# Side-chain swaps in a nanobody against a Vibrio acyl-CoA synthetase

The starting design is a 123-residue nanobody that sets its three CDR loops against a helical stretch and a neighbouring strand of a Vibrio acyl-CoA synthetase. All structures and binding effects described here are computed predictions, not experimental measurements.

Target sequence, possibly a single domain of the enzyme: MKALITILCMFFAFTATAGERMVQNNKKLYSDTFASKEEAINAGFNMYDSLASANDNQLRWKLNPTGQSVVGHSMNVESAQVRVEEVPVSRGTVEYRAIVDVDFNYRVNEDGR

Starting nanobody: QVQLQESGGGLVQAGGSLRLSCTASGRTSSLSRMGWFRQAPGKEREFVATVLLLTGATDYADSVKGRFTISRDNAKNTVYLQMNSLKPEDTAVYYCAAGRNPRAGRESYYDYWGQGTQVTVSS

Folding the sequences together gives this model.
């Protein structure tokens, strides 16, 4: 009986490659306040349009995930919603501002926070 | 959860016009963007036009700027592509696409796709 010992060395070639991982995050972008709700809505729509058309550099500026080693050109917007809130600015006076609520993802290097 | 139905394709002579329609049904409240892509025989599918449903902002491929116009009717969950000054090079299957992502241009930004409608431009 011939024993053919094929040692299948399962090479776990752990190339110690700095791993990338996907991170999901949320950020709220705020407009200035305005005396009228219509002005705040328009500001919110302009911010939404700017977010939708942003290049990678502009997107990183707007979303700015501080304290993380973000992989270049990896940032992606998943969704965004526009809403308006009242802001008391003095007794008896309110103004309005828009909020663009952004869900986004990006990749970070190995020990990225 | 979203279905897209295109209509309005057909045969037209060069220099003519067509209007494509796409109606979304299902869970449409999550959609941020609708648009059109096209695929000619033997070519990769390419971006044509897109519109943000919330604001009405539009974008176009360079090859169709000035000839094609995208518009929306949010009450009907419908987008239109008005195609004017048609050329034989515009011959393709036109696909409606929709997505939750407000960013434009890439196929990966669109979650839902129609079955396509044929547009043929004869000389």
């Amino acid at each position: 009986m011939k024993a053919l010992i094929t040692i299948l060395c399962m090479f776990f070639a752990f190339t110690a490659t700095a791993g990338e991982r996907m991170v999901q995050n949320n950020k709220k972008l705020y407009s200035d306040t305005f005396a009228s709700k219509e002005e705040a809505i328009n500001a919110g729509f302009n911010m939404y349009d700017s977010l939708a058309s942003a290049n990678d550099n502009q997107l990183r500026w707007k979303l700015n995930p501080t304290g993380q080693s973000v992989v270049g050109h990896s940032m992606n917007v998943e969704s965004a919603q526009v809403r308006v809130e009242e802001v008391p600015v003095s007794r008896g006076t309110v103004e309005y501002r828009a909020i663009v609520d952004v869900d986004f993802n990006y990749r970070v290097n190995e020990d990225g926070r | 959860q979203v279905q897209l139905q295109e209509s309005g394709g057909g045969l037209v002579q060069a220099g003519g016009s067509l209007r494509l329609s796409c109606t979304a049904s299902g869970r449409t409240s999550s959609l941020s963007r609708m648009g059109w892509f096209r695929q000619a025989p033997g070519k990769e599918r390419e971006f044509v036009a897109t519109v943000l449903l919330l604001t009405g902002a539009t974008d176009y491929a360079d090859s169709v700027k000035g000839r094609f116009t995208i518009s929306r009717d949010n009450a009907k969950n419908t987008v239109y592509l008005q195609m004017n000054s048609l050329k034989p090079e515009d011959t393709a299957v036109y696909y409606c696409a929709a997505g939750r992502n407000p960013r434009a241009g890439r196929e990966s930004y669109y979650d839902y796709w129609g079955q396509g409608t044929q547009v043929t431009v004869s000389s």

Numbering runs sequentially along each chain and follows no antibody scheme. In the binder's CDR1, S32 hydrogen-bonds to target Y48. In CDR2, L52 lies against target Y48 and A52, and L54 against target F45, Y48 and V82. Binder T55 rests on target F45 and D49, hydrogen-bonding to the latter.

In CDR3, N101 hydrogen-bonds to target N76 and the V77 backbone, while P102 sits against target Y48, V77 and S79. Binder R103 lies along target A52, L59 and V77, hydrogen-bonds to the A54 backbone and forms a salt bridge with D56. Each mutant makes its swaps in the binder, working from the best design so far, and is compared with that design.

## L54→T

L54→T gives a large predicted loss. Leucine covers a hydrophobic patch formed by target F45, Y48 and V82, and with threonine the binder has no reliable placement. A shorter, partly polar side chain probably covers this patch poorly.

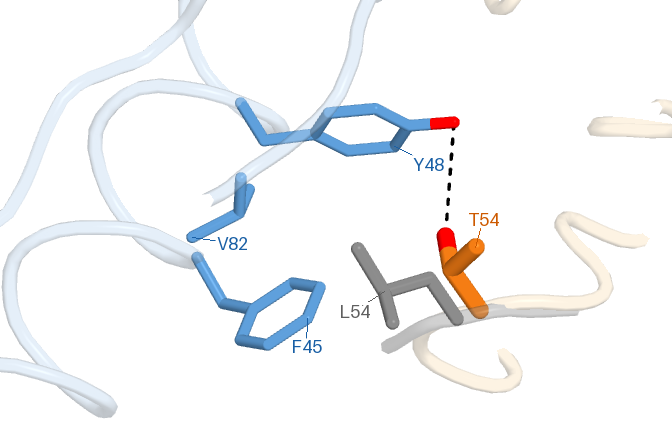
Binder swap L54→T, with the old side chain in gray, the new one in orange and target F45, Y48 and V82 in blue. Here and below, any dashes link polar atoms that lie close in one sampled model; the description keeps to bonds found in a majority of the models.

## S32→L + A104→Y

S32→L + A104→Y is predicted to be severely damaging. Leucine cannot reproduce serine's side-chain hydrogen bond to target Y48, and tyrosine adds bulk where alanine only grazes target A52. The mutant cannot be placed with confidence, and either swap could be responsible.

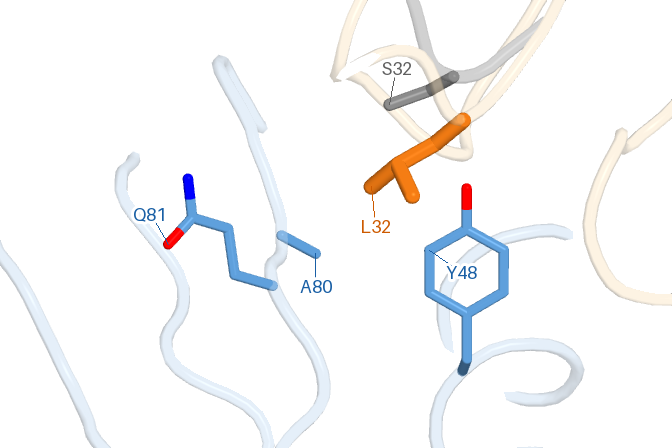
The S32→L swap beside target Y48, A80 and Q81.

## T55→S

With T55→S, the nanobody is predicted to bind far worse, and no dependable complex emerges. Serine keeps a hydroxyl that could bond to target D49 but lacks threonine's methyl group. That methyl may matter for packing against target F45 or for orienting the hydroxyl.

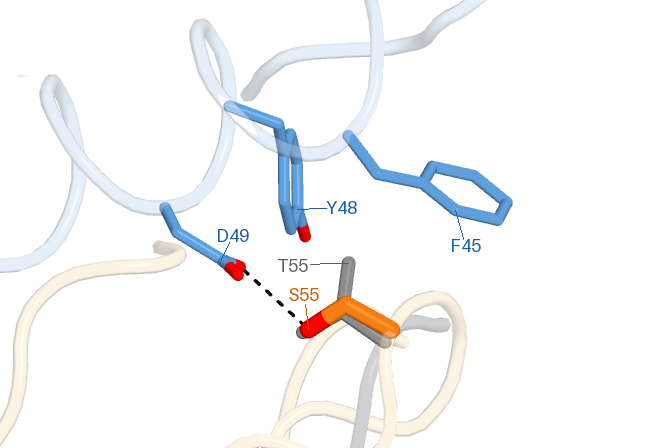
The T55→S swap with target F45, Y48 and D49.

## L52→W

A large predicted loss follows L52→W. Leucine lies against the helix at target Y48 and A52, where an indole ring may be too bulky. The mutant's position is too uncertain to confirm a clash.

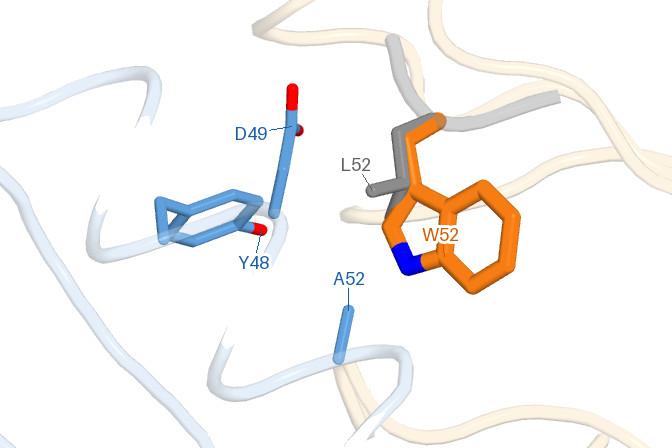
L52→W laid onto the earlier design's pose, with target Y48, D49 and A52.

## S32→Y + P102→N

The S32→Y + P102→N mutant is predicted to bind much worse and has no convincing bound arrangement. A large ring replaces the small hydrogen-bonding partner of target Y48, while a flexible, polar residue replaces the proline against target Y48, V77 and S79. Either could disturb the fit around Y48.

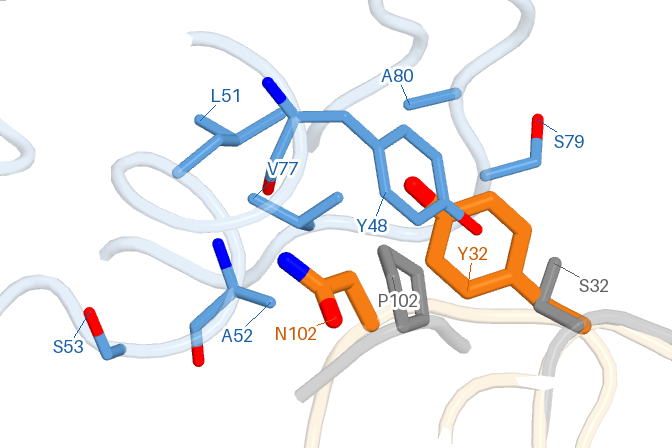
S32→Y + P102→N laid onto the earlier design's pose, with target Y48, A52, V77, S79 and A80.

## L54→W

L54→W is predicted to be highly damaging, leaving the binding geometry unresolved. Tryptophan is amply hydrophobic, so the patch at target F45, Y48 and V82 seems to select for size and shape too.

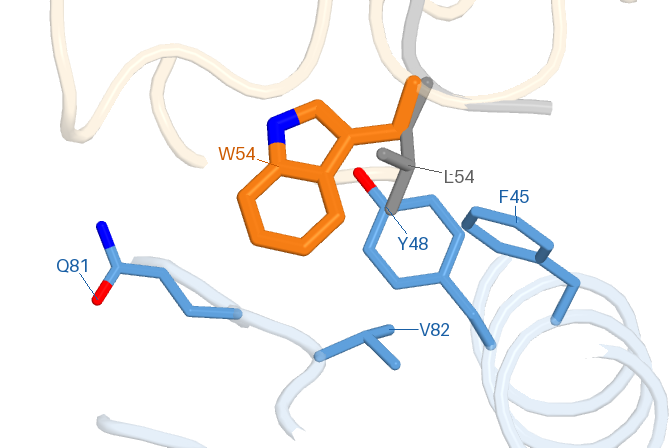
The L54→W swap among target F45, Y48, Q81 and V82.

## L54→I + R100→T

L54→I + R100→T brings a predicted loss, with no trustworthy pose. Isoleucine keeps leucine's volume but branches nearer the backbone, which may fit target F45, Y48 and V82 less well. Binder R100 only brushes target E78 and S79, though its replacement could also contribute.

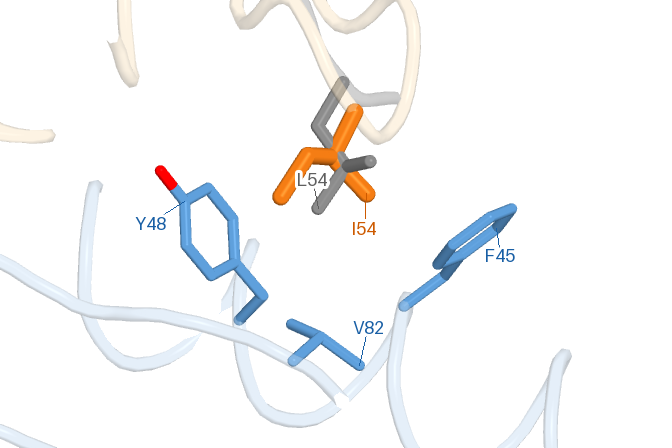
The L54→I swap facing target F45, Y48 and V82.

## S32→Q + R106→S

S32→Q + R106→S brings a predicted gain and replaces the starting design as the best design so far. Glutamine keeps the hydrogen bond to target Y48 and adds one to the A80 backbone, linking helix and strand. Elsewhere, binder R103 gains a hydrogen bond to the target L51 backbone and loses its salt bridge with D56.

Neither residue at binder position 106 touches the target consistently. Glutamine's longer polar reach is therefore the likelier explanation, although no mutant separates the swaps.

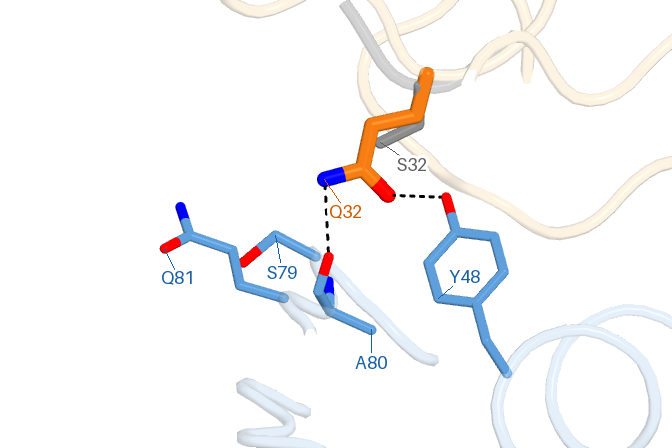
The S32→Q swap with target Y48, S79, A80 and Q81.

## P102→V

The P102→V mutant is predicted to bind worse. Valine still meets target Y48 and V77 but trades S79 for A52. Binder R103 loses its packing against target A52 and its bond to the L51 backbone, while binder N101 picks up a hydrogen bond to target N76. Proline may hold the loop in a shape that serves the neighbouring arginine.

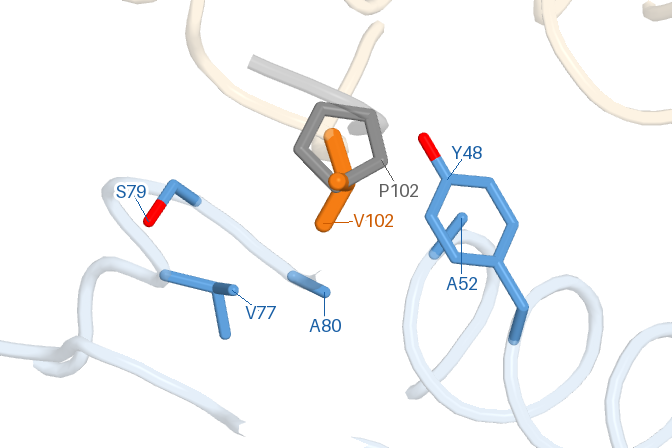
The P102→V swap among target Y48, A52, V77, S79 and A80.

## L54→V + P102→M

For L54→V + P102→M, the predicted loss is large and the placement unreliable. Valine has less reach toward target F45, Y48 and V82, and methionine puts a long, flexible chain where proline meets target Y48, V77 and S79. Their effects cannot be told apart.

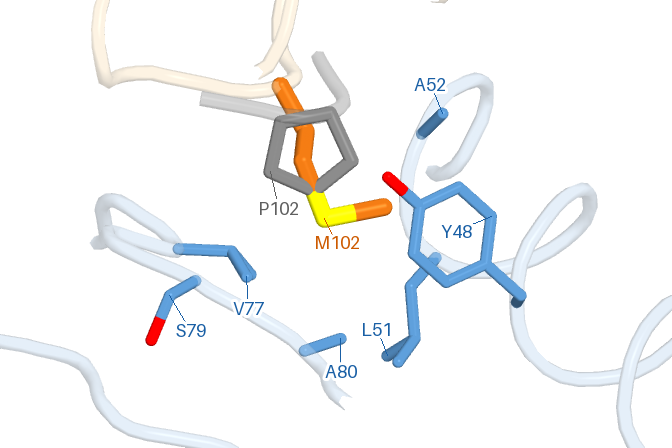
The P102→M swap with target Y48, L51, A52, V77, S79 and A80.

## Q32→L + L52→W

Q32→L + L52→W is predicted to be strongly damaging and yields no credible complex. Leucine lacks the amide that bonds to target Y48 and the A80 backbone, and tryptophan may crowd target Y48, D49 and A52. Since L52→W alone gives a large predicted loss, this says little about binder position 32.

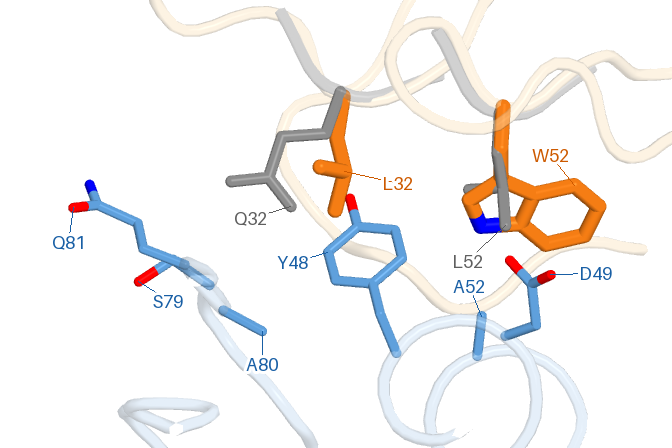
Q32→L + L52→W laid onto the earlier design's pose, with target Y48, D49, A52, S79, A80 and Q81.

## N101→S

N101→S is predicted to be advantageous, and it joins S32→Q + R106→S in the best design so far. Serine preserves the hydrogen bond to the target V77 backbone, and binder R103 gains one to the target A52 backbone. The smaller side chain may let CDR3 settle more closely against the helix.

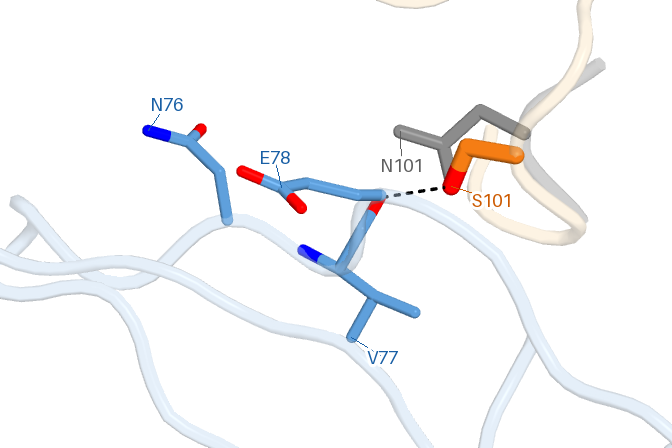
The N101→S swap beside target N76, V77 and E78.

## R33→F + L54→Y

R33→F + L54→Y produces a large predicted loss, with no well-defined pose. Tyrosine brings a bulky ring and a hydroxyl to target F45, Y48 and V82, plausibly a poor match. Binder R33 makes only glancing contact with target A52, but an effect of replacing it cannot be excluded.

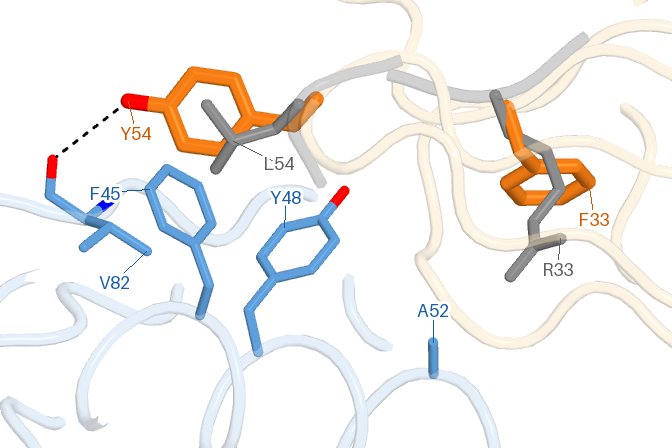
R33→F + L54→Y with target F45, Y48, A52 and V82.

## L52→G

After L52→G, predicted binding is far worse and the nanobody's position is uncertain. Glycine removes the side chain covering target Y48, D49 and A52 and may loosen CDR2. Taken with the tryptophan result, this suggests that the site prefers a medium-sized residue.

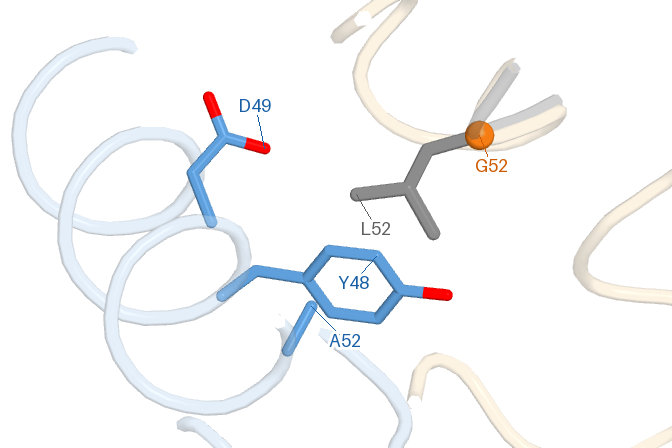
L52→G laid onto the earlier design's pose, with target Y48, D49 and A52.

## L54→A

L54→A leads to a steep predicted loss, without a reliable bound structure. A lone methyl probably cannot span target F45, Y48 and V82. Both smaller and larger replacements fare badly, pointing to a close match with leucine's shape.

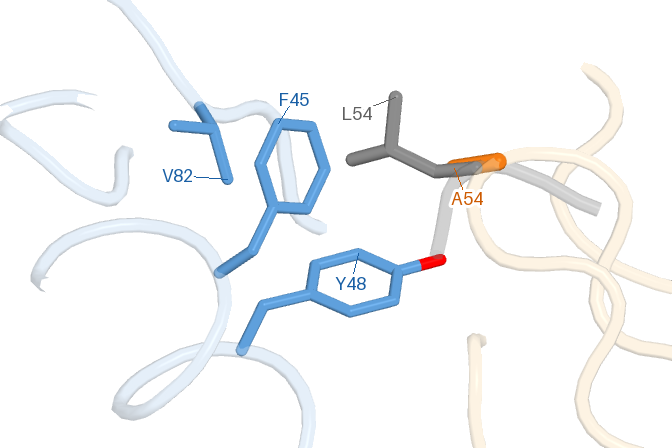
The L54→A swap opposite target F45, Y48 and V82.

## S101→T + R103→D

S101→T + R103→D is predicted to be very damaging, and the mutant cannot be positioned reliably. Arginine hydrogen-bonds to the target backbone at L51, A52 and A54 while lying against A52 and V77. Aspartate is short, negative and unable to donate such bonds, making it the likelier cause. Threonine's added methyl could also disturb the bond to target V77.

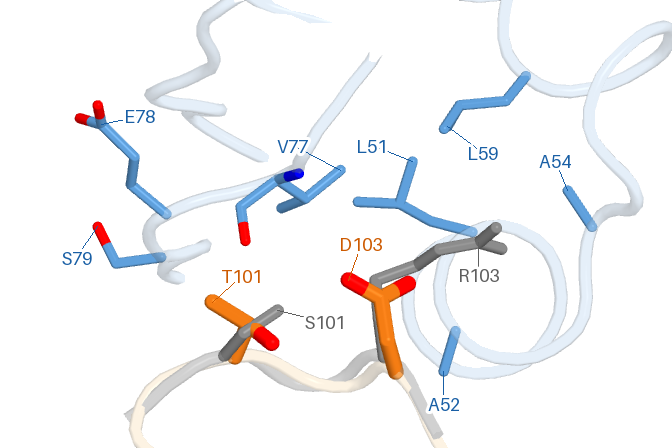
S101→T + R103→D laid onto the earlier design's pose, with target L51, A52, A54, L59 and V77.

## L52→N + Y109→T

The L52→N + Y109→T mutant is predicted to bind far worse, with no settled binding mode. Asparagine is near leucine in size but polar, which may suit the surface at target Y48 and A52 poorly. Binder Y109 only skims target N76 but could support CDR3, so the cause remains open.

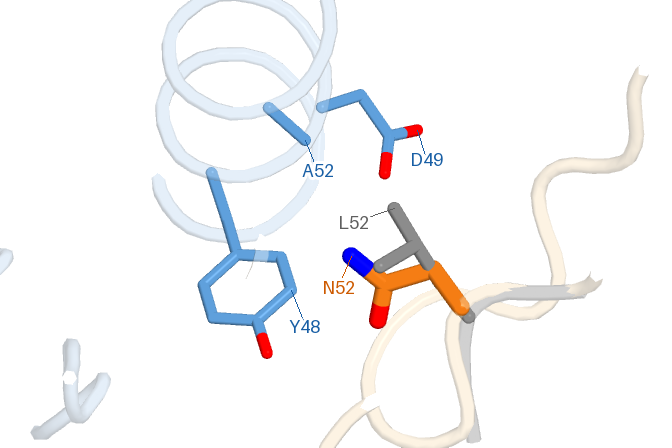
L52→N laid onto the earlier design's pose, with target Y48, D49 and A52.

## S32→Q + N101→S + R106→S

The best design overall carries S32→Q + N101→S + R106→S. It is predicted to bind far better than the starting design, with moderate confidence in the modelled interface.

Final nanobody: QVQLQESGGGLVQAGGSLRLSCTASGRTSSLQRMGWFRQAPGKEREFVATVLLLTGATDYADSVKGRFTISRDNAKNTVYLQMNSLKPEDTAVYYCAAGRSPRAGSESYYDYWGQGTQVTVSS

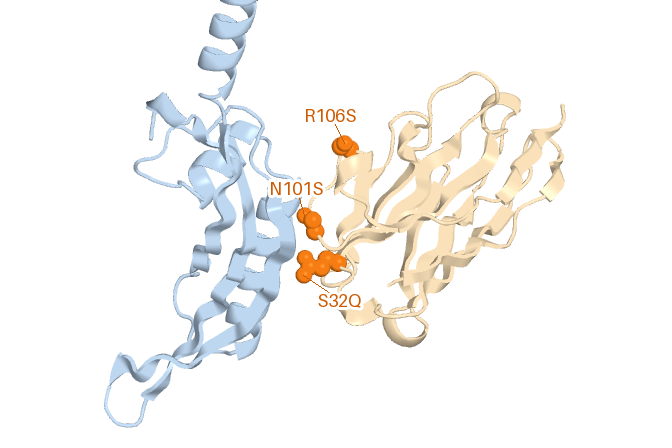
The whole final complex, with the target in pale blue, the binder in pale orange and the side chains from S32→Q + N101→S + R106→S as orange spheres.

## What this target wants from a binder

The predictions favor closely fitted packing around target F45 and Y48, supplied by binder leucines at 52 and 54, threonine at 55 and proline at 102. Around that core, they favor hydrogen bonds to the target backbone: a small serine at binder 101 for target V77, and a long arginine donor at binder 103 for target L51, A52 and A54. The salt bridge to target D56 appears dispensable. Glutamine at binder 32 links target Y48 and A80, although its predicted benefit is seen only alongside R106→S.

The clearest swaps to avoid are those predicted to be damaging on their own: shrinking or enlarging either CDR2 leucine, removing the methyl of binder T55, and replacing binder P102 with valine. Paired swaps also argue, less directly, against leucine or tyrosine at binder 32 and an acidic residue at binder 103.